# Antibody substitutions against a Bacteroidota short chain dehydrogenase

The target was a segment of a short chain dehydrogenase from Bacteroidota, and the binder was an antibody Fv.

Target sequence: MKSALITGANNSIGFEVARALLKRGYFVFLGSRNLENGLKAVEKLKSDGLTKVEAVQLDVTDEFSIKAAHEH

Starting heavy and light chains: VH: QVQLKESGPGLVQPSQTLSLTCTVSGFSIEDDGVNWVRQATGRGLEWMGGVAIFDVTNYNSALKSRLTITRDTSKSQVFLKMHSLQSEDTATYYCARVDTERDSRGIYFTAWGQGTTVTVSS VL: DIQMTQSPASLSASLGETVTIECRASEDISKFLAWYQQKPGKSPQLLIYNANKLETGVPSRFSGSGSGTQYSLKINSLQSEDVASYFCQHYRSIPITFGGGTKLELK

Predicted starting complex, target first:
């Protein structure tokens, strides 16, 4: 399974990239400095049936960024 | 069984660089975070920073200019390097686990190493 | 940055008593709060996370409560092994910060 880390998922671009990767079978981590913001974004994706998503608390800005990895 | 163990020099000179190693077992540092927290005698706990999934690092802004945290996932090790040591850096240094299997992905510590005491003496 | 203030700084109590340690945040931390126990000469150990959830293996005489900016750790029926320093820590946002600690001693 491939995984990705998205920051800025509370922005429209980051959120839609997270959605697209989830539909392509990625496991997606949503990174944010504020834990509540990350959890809210996860909840919204899970309510849409996209469940392979988790929040992670990281010292990042709200700007969009993406990192990807292949499962080892 | 989750374990963390800090290692490094106990005595360091002012202005030198501190190098500490946290060796872990019972969990994967690829997935889980490892952070460094220090405690000076008579002072509370101070979060220094950590490394998380995708090698993302978090630093206490007060220490960021002289602090580097890295990991080697193949050796199950996390490293701390801190430049320009002063007497105020005398403390017990802990590494601690952030468990990503919890309901919350918040930075709180489910396991701690035994700590290593570092004395900065003139 | 969110500041955490613990009270009291030190506390003496007798075996069997109930004690309460307070932790106040400078702003709402939405129950993103942990409590740690540090016995003399030992490293900290997690007691409570998410303000009121007991970590596995922690005796049920420990409990946490609170919301918003005000949180408490309660120890019912104090035991001799509870002699320790206790720390709260928020993780609402980065940076995470600790309270100044409460040293608990037996009378």
């Amino acid at each position: 399974m491939k995984s990705a880390l998205i920051t800025g998922a509370n922005n429209s671009i980051g959120f839609e990239v997270a959605r697209a990767l989830l539909k392509r079978g990625y496991f997606v981590f949503l990174g944010s400095r504020n834990l509540e913001n990350g959890l809210k974004a996860v909840e919204k994706l899970k309510s849409d049936g996209l469940t392979k998503v988790e929040a992670v608390q990281l010292d990042v800005t709200d700007e969009f960024s993406i990192k990807a990895a292949h499962e080892h | 069984q989750v374990q963390l163990k800090e290692s490094g020099p106990g005595l360091v000179q002012p202005s030198q660089t501190l190098s500490l190693t946290c060796t872990v077992s019972g969990f994967s540092i690829e997935d889980d975070g490892v952070n460094w927290v220090r405690q000076a005698t008579g002072r509370g706990l101070e979060w220094m920073g950590g490394v998380a999934i995708f090698d993302v690092t978090n630093y206490n802004s007060a220490l960021k200019s002289r602090l580097t945290i890295t990991r080697d996932t193949s050796k199950s090790q996390v490293f701390l390097k801190m430049h320009s040591l002063q007497s105020e850096d005398t403390a017990t240094y802990y590494c601690a686990r952030v468990d990503t299997e919890r309901d919350s992905r918040g930075i709180y510590f489910t396991a701690w190493g035994q700590g290593t005491t570092v004395t900065v003496s003139s | 940055d969110i500041q955490m203030t613990q009270s009291p700084a030190s506390l003496s109590a007798s075996l069997g008593e109930t004690v309460t340690i307070e932790c106040r945040a400078s702003e709402d931390i939405s129950k993103f709060l942990a409590w740690y126990q540090q016995k003399p000469g030992k490293s900290p150990q997690l007691l409570i996370y998410n303000a009121n959830k007991l970590e596995t293996g922690v005796p049920s005489r420990f409990s946490g409560s609170g919301s918003g900016t005000q949180y408490s750790l309660k120890i019912n029926s104090l035991q001799s092994e509870d002699v320790a320093s206790y720390f709260c820590q928020h993780y609402r946002s980065i940076p995470i910060t600790f309270g100044g600690g409460t040293k608990l001693e037996l009378k």

The site combined target strands (S3 to L5, F29, E54 to L58, K67 to A69), a helix (L35, E36, L39) and loops (R33, N34, D59, V60). Numbering ran sequentially along each chain, not by an antibody scheme. Structures and binding effects were all computed, so they are plausible estimates rather than measurements.

## The heavy loops and light CDR-L3

Carrying heavy A52W, Y59D and G106I with light I94Q, the first design was predicted to bind far worse than the start. Light I94 had rested against target Q57, L58 and D59 and hydrogen-bonded to R33, while the heavy positions only grazed the target. No reliable pose emerged. Crowding at heavy 52 or 106 was plausible, but no substitution could be singled out.

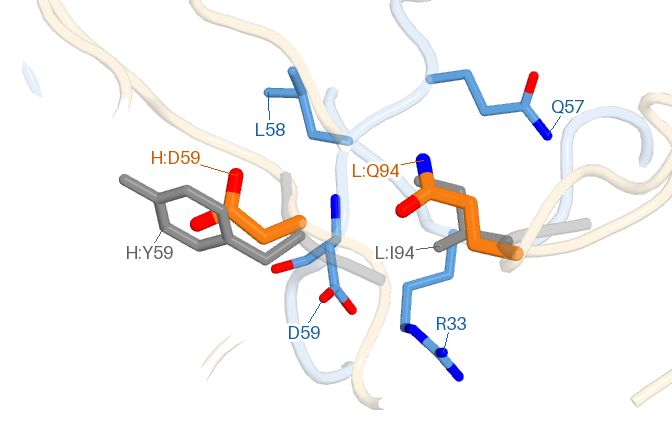
Light I94Q and heavy Y59D overlaid on the earlier pose near target R33 and Q57 to D59, with old side chains gray, new ones orange and target residues blue. Only one of the repeated predictions is pictured each time, with dashes for its possible hydrogen bonds; only those that persist from model to model count as bonds in the text.

Under heavy E30Y and I53Y, predicted affinity went down. Heavy Y30 lost the glutamate's hydrogen bond to target H72. Heavy Y53 kept target F29 and hydrogen-bonded to S3, but gave up V56. The new bond apparently did not repay these losses.

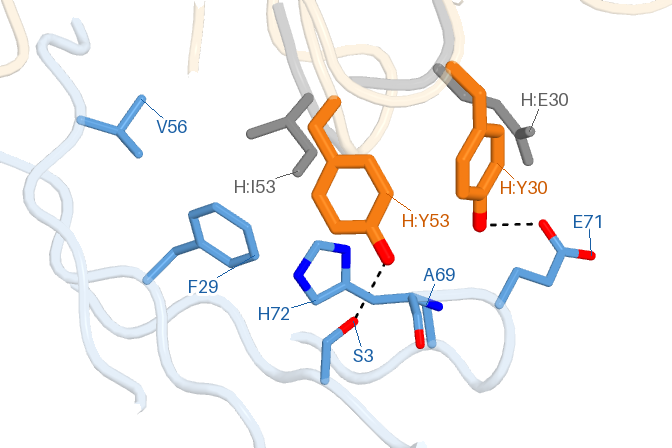
Heavy I53Y and E30Y with target S3, F29, V56 and H72.

## The target helix and nearby acidic residues

The design with heavy T57K and R105P and light S30K and R92Y, set against the start, was a stronger binder in the model. Heavy P105 traded a salt bridge to target E54 for nonpolar contact with L35 and L39, while heavy K57 only brushed D59. Light K30 took over the salt bridge to target E36 from light R92, and light Y92 hydrogen-bonded to N34 and E36. Light I94 lost its backbone-to-backbone bond with target R33. All four substitutions were carried forward, sharing the credit.

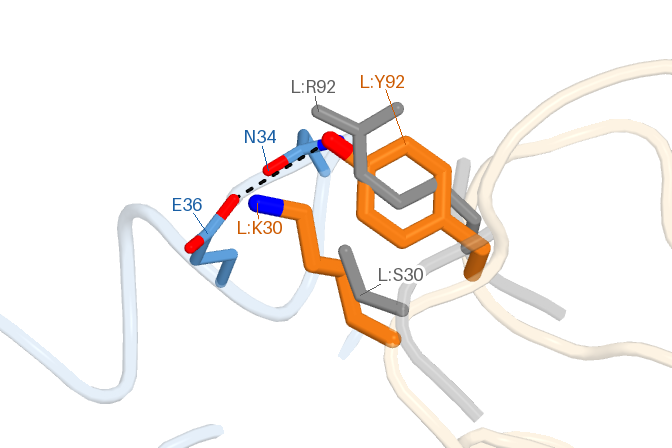
Light R92Y and S30K with target N34 and E36.

Heavy D31G and E101G were evaluated next, and the result was predicted to bind more tightly than the best design so far. Heavy D31 had sat near target E71, so glycine probably relieved repulsion. Heavy E101 had no stable contact; G101 skimmed target E54, and neighboring heavy T100 settled against F29. Both glycines were kept.

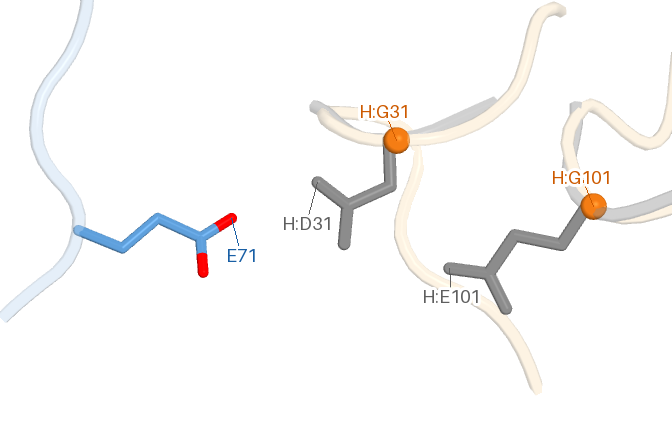
Heavy D31G and E101G with target E71.

The light S93V design's modelled binding outperformed the best design so far. Serine had hardly reached target R33, N34 and Q57, whereas valine packed against R33 and N34. Its branched side chain probably covered their carbon atoms better. It was carried forward.

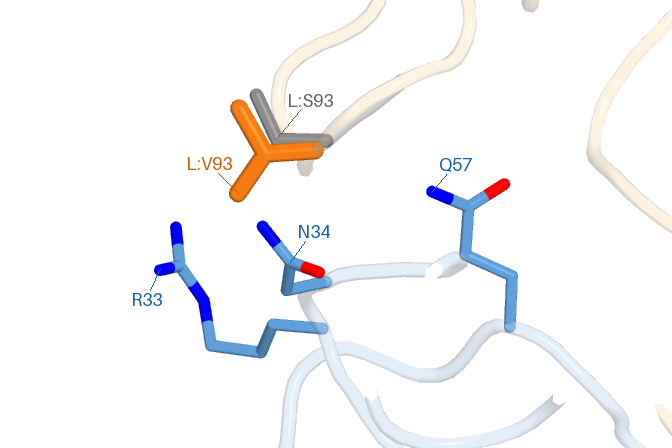
Light S93V with target R33, N34 and Q57.

## The target strands and the loops facing them

Carrying heavy N58L, G101E, P105S and I107F, the binder was predicted to bind far worse than the best design so far. Heavy N58 had hydrogen-bonded to the target D59 backbone, which a leucine side chain cannot do. Heavy P105 had covered target L39 and A55, heavy I107 had held Q57, and heavy 101 regained a charge near E54. Without a dependable pose, the cause stayed unresolved.

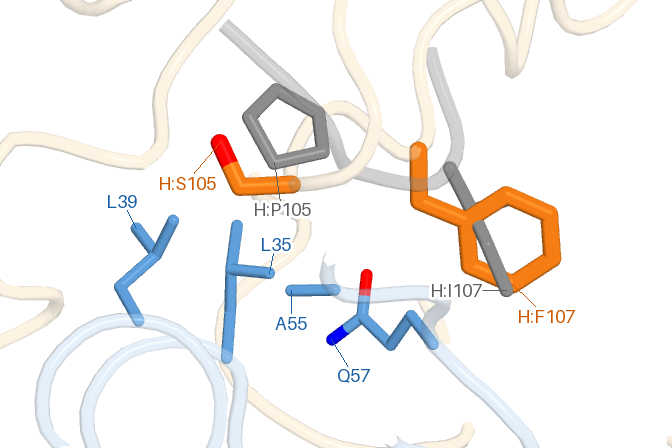
Heavy P105S and I107F overlaid on the earlier pose near target L35, L39, A55 and Q57.

Under heavy F54I and light Y92D, computed affinity fell sharply. Heavy F54 had spread across target S3 to L5, F29 and K67 to A69; isoleucine reached only L5, K67 and A69. Light D92 lost the tyrosine's contacts with target N34, and the light K30 salt bridge to E36 disappeared. Lost aromatic surface and an acid near target E36 could both have contributed.

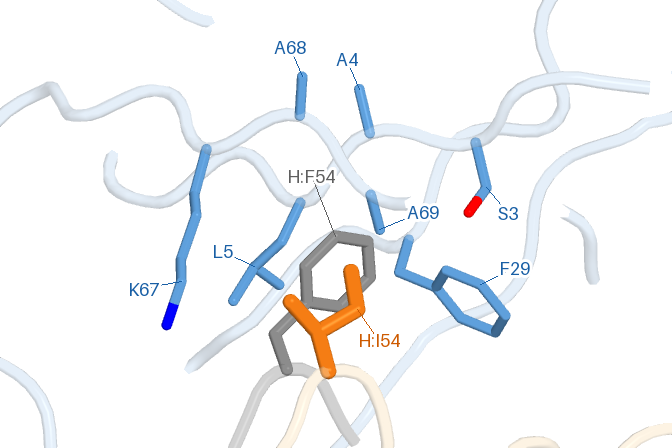
Heavy F54I with target S3 to L5, F29 and K67 to A69.

The design with heavy P105V and light F32Q, set against the best so far, was a weaker predicted binder. Heavy V105 contacted target E54 in place of L39. Light Q32 hydrogen-bonded to target E36 but also left L39, and the light K30 salt bridge was lost. Uncovering that leucine probably cost hydrophobic burial.

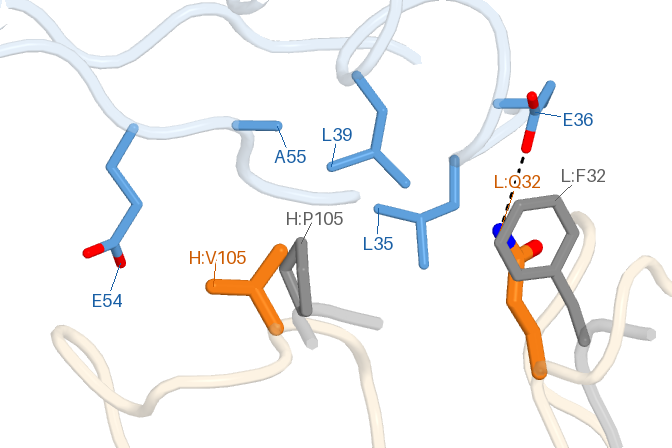
Heavy P105V and light F32Q with target L35, E36, L39, E54 and A55.

With heavy N58Q and P105V under evaluation, the model gave a looser binder than the best design so far. Heavy Q58 retained the bond to the target D59 backbone but left L58. Heavy V105 lay against target E54, abandoning L39 and A55. Both substitutions thus gave up nonpolar contact.

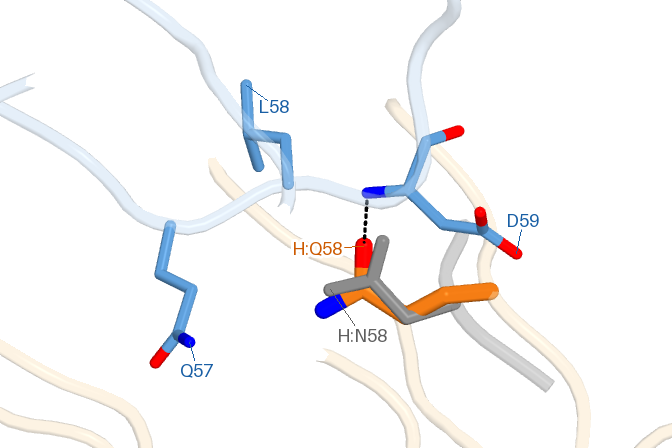
Heavy N58Q with target Q57, L58 and D59.

The heavy G106S and light I94V design's predicted binding underperformed the best so far by a wide margin. The shorter light V94 kept its bonds to target R33 but missed L58. Heavy S106 pressed against target L35, while heavy P105 lost L39 and A55, suggesting that a side chain at 106 displaced the loop.

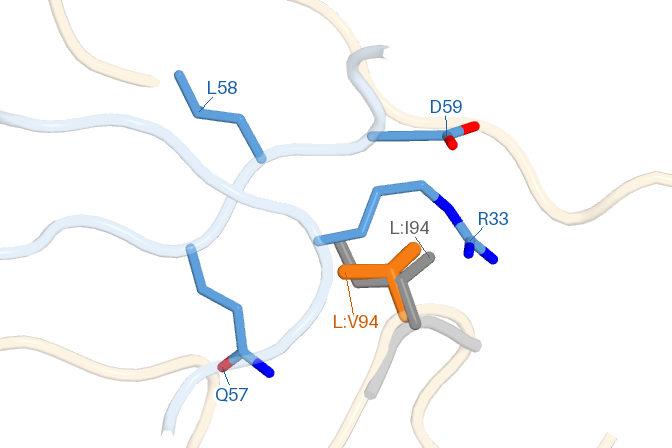
Light I94V with target R33 and Q57 to D59.

Carrying heavy F54L alone, the binder was expected to bind worse than the best design so far. Leucine kept target L5 and F29 and made a backbone hydrogen bond to K67, but covered much less of the strands. Heavy I53 also lost target V56. This broad patch appeared to need a flat ring as well as hydrophobicity.

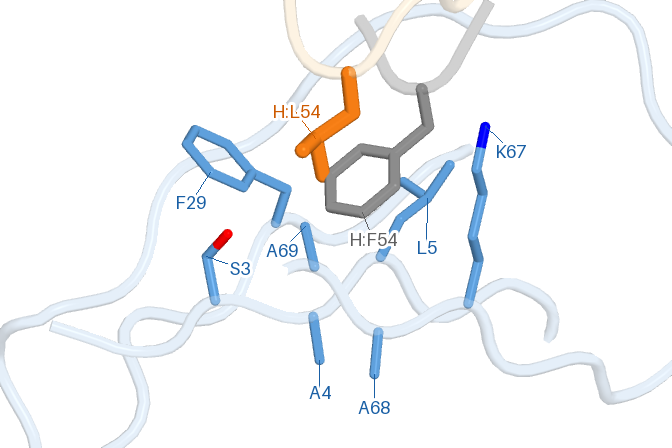
Heavy F54L with target S3 to L5, F29 and K67 to A69.

## Light CDR-L3 and heavy CDR-H2 around the target loops

Under the reversions light Y92R and V93S, predicted affinity went down. Light R92 restored its salt bridge to target E36, but the tyrosine's bond to N34 and the valine's packing against R33 and N34 were gone. Since valine had helped alone, its removal might have explained the drop.

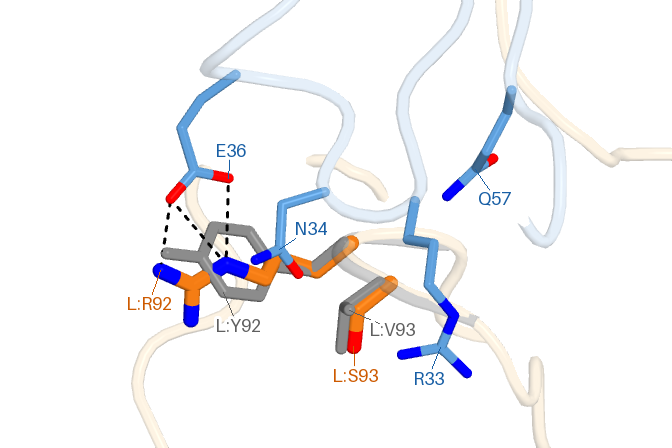
Light Y92R and V93S with target R33, N34, E36 and Q57.

The design with heavy I53V, K57Y and Y59L and light Y92H, set against the best so far, was modelled as a weaker binder. Heavy V53 fell short of target V56, and light H92 kept the backbone bond to L35 but lost N34. Heavy 57 and 59 had little contact before or after, making those losses the likelier causes.

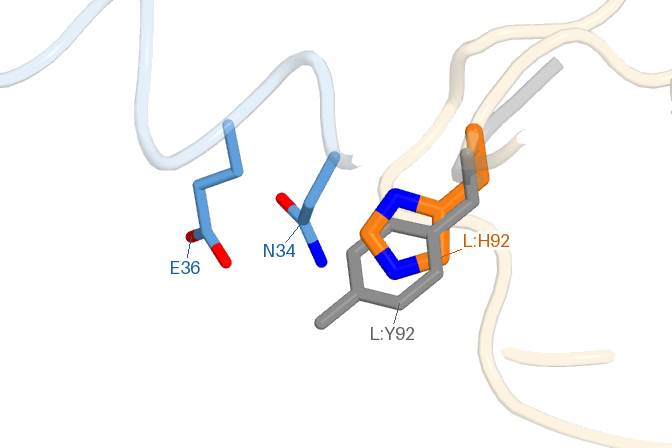
Light Y92H with target N34 and E36.

Heavy G106S was then evaluated with light I94T, giving a far looser predicted binder than the best design so far. Light T94 hydrogen-bonded to target D59 but lost L58. Heavy S106 made only glancing contact, yet heavy P105 again left target L39 and A55. The serine and the loss of isoleucine could not be separated.

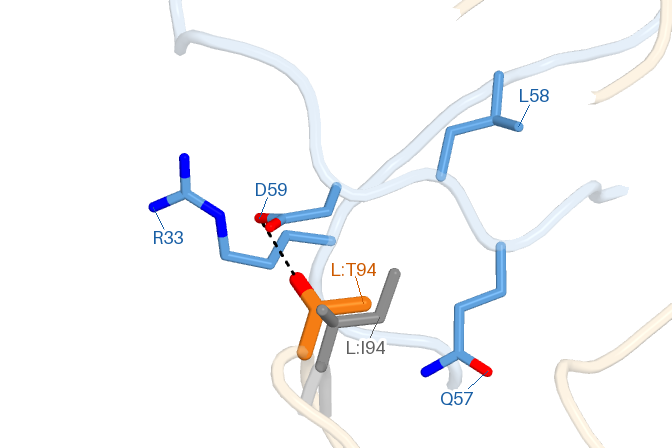
Light I94T with target R33 and Q57 to D59.

The light Y91D design's computed binding fell far short of the best so far. Light Y91 had packed against target L35 and bonded through its backbone to Q57. Aspartate yielded no trustworthy pose, probably because it put a small charged group where a ring had covered leucine.

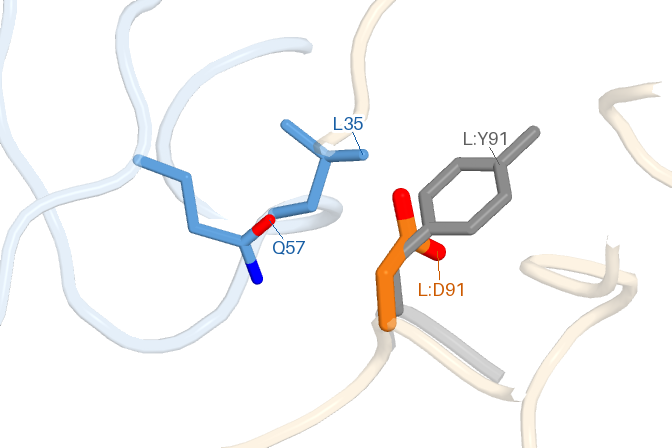
Light Y91D overlaid on the earlier pose near target L35 and Q57.

Carrying heavy A52I and I53G with light F32Y and I94F, the binder was predicted to bind far worse than the best design so far. Heavy G53 gave up target F29 and V56, and heavy I52 added little. Light F94 still packed but lost the hydrogen bonds to target R33. Light Y32 bonded to target E36 while the light K30 salt bridge vanished. Any of these losses could have mattered.

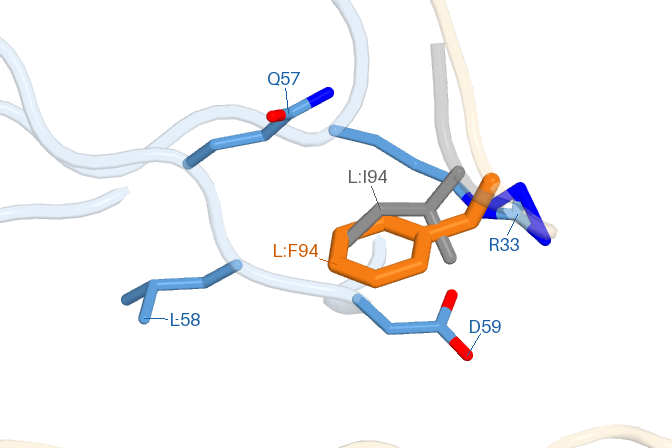
Light I94F with target R33 and Q57 to D59.

Under heavy N58Q alone, predicted affinity held about steady, and the substitution was not kept. The longer amide lost target L58 but preserved the bond to the D59 backbone. This pointed to heavy P105V as the likely liability in their earlier pairing.

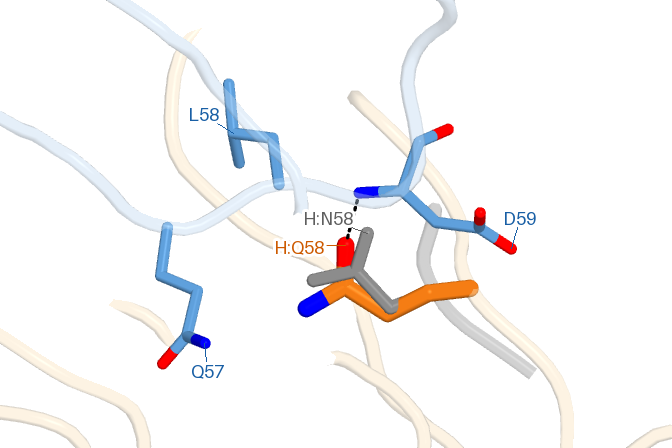
Heavy N58Q with target Q57, L58 and D59.

## What the target wanted

The best design overall carried heavy D31G, T57K, E101G and R105P and light S30K, R92Y and S93V. It was predicted to bind far better than the start, with moderate confidence in its interface.

Final sequences: VH: QVQLKESGPGLVQPSQTLSLTCTVSGFSIEGDGVNWVRQATGRGLEWMGGVAIFDVKNYNSALKSRLTITRDTSKSQVFLKMHSLQSEDTATYYCARVDTGRDSPGIYFTAWGQGTTVTVSS VL: DIQMTQSPASLSASLGETVTIECRASEDIKKFLAWYQQKPGKSPQLLIYNANKLETGVPSRFSGSGSGTQYSLKINSLQSEDVASYFCQHYYVIPITFGGGTKLELK

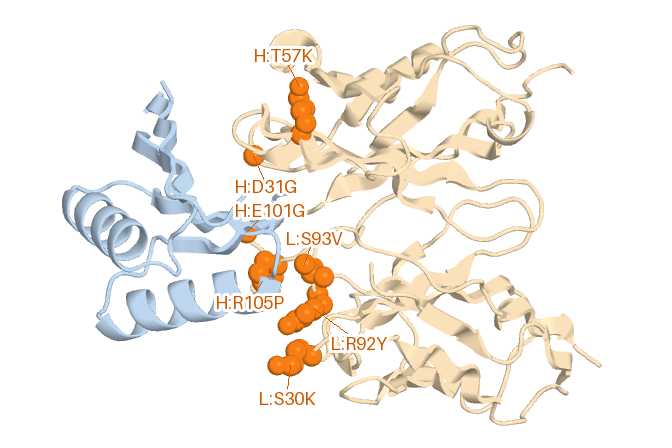
The final complex, with the target pale blue, the binder pale orange and side chains that differ from the start as orange spheres.

The predictions favored aromatic rings at heavy F54, over the target strands, and light Y91, against target L35, plus a small hydrophobic side chain at light V93 beside target R33 and N34. Single substitutions supported these choices. Heavy 58 accepted either amide for bonding to the target D59 backbone.

Combined substitutions suggested keeping heavy I53 against target F29 and V56, heavy P105 and light F32 over L39, light Y92 at N34, light K30 beside E36, and light I94 and heavy I107 around Q57. The predictions disfavored aliphatic replacements at heavy 54, aspartate at light 91 and, less certainly, acids at heavy 31 and 101 or light 92, or a side chain at heavy G106. New hydrogen bonds generally did not make up for lost nonpolar packing.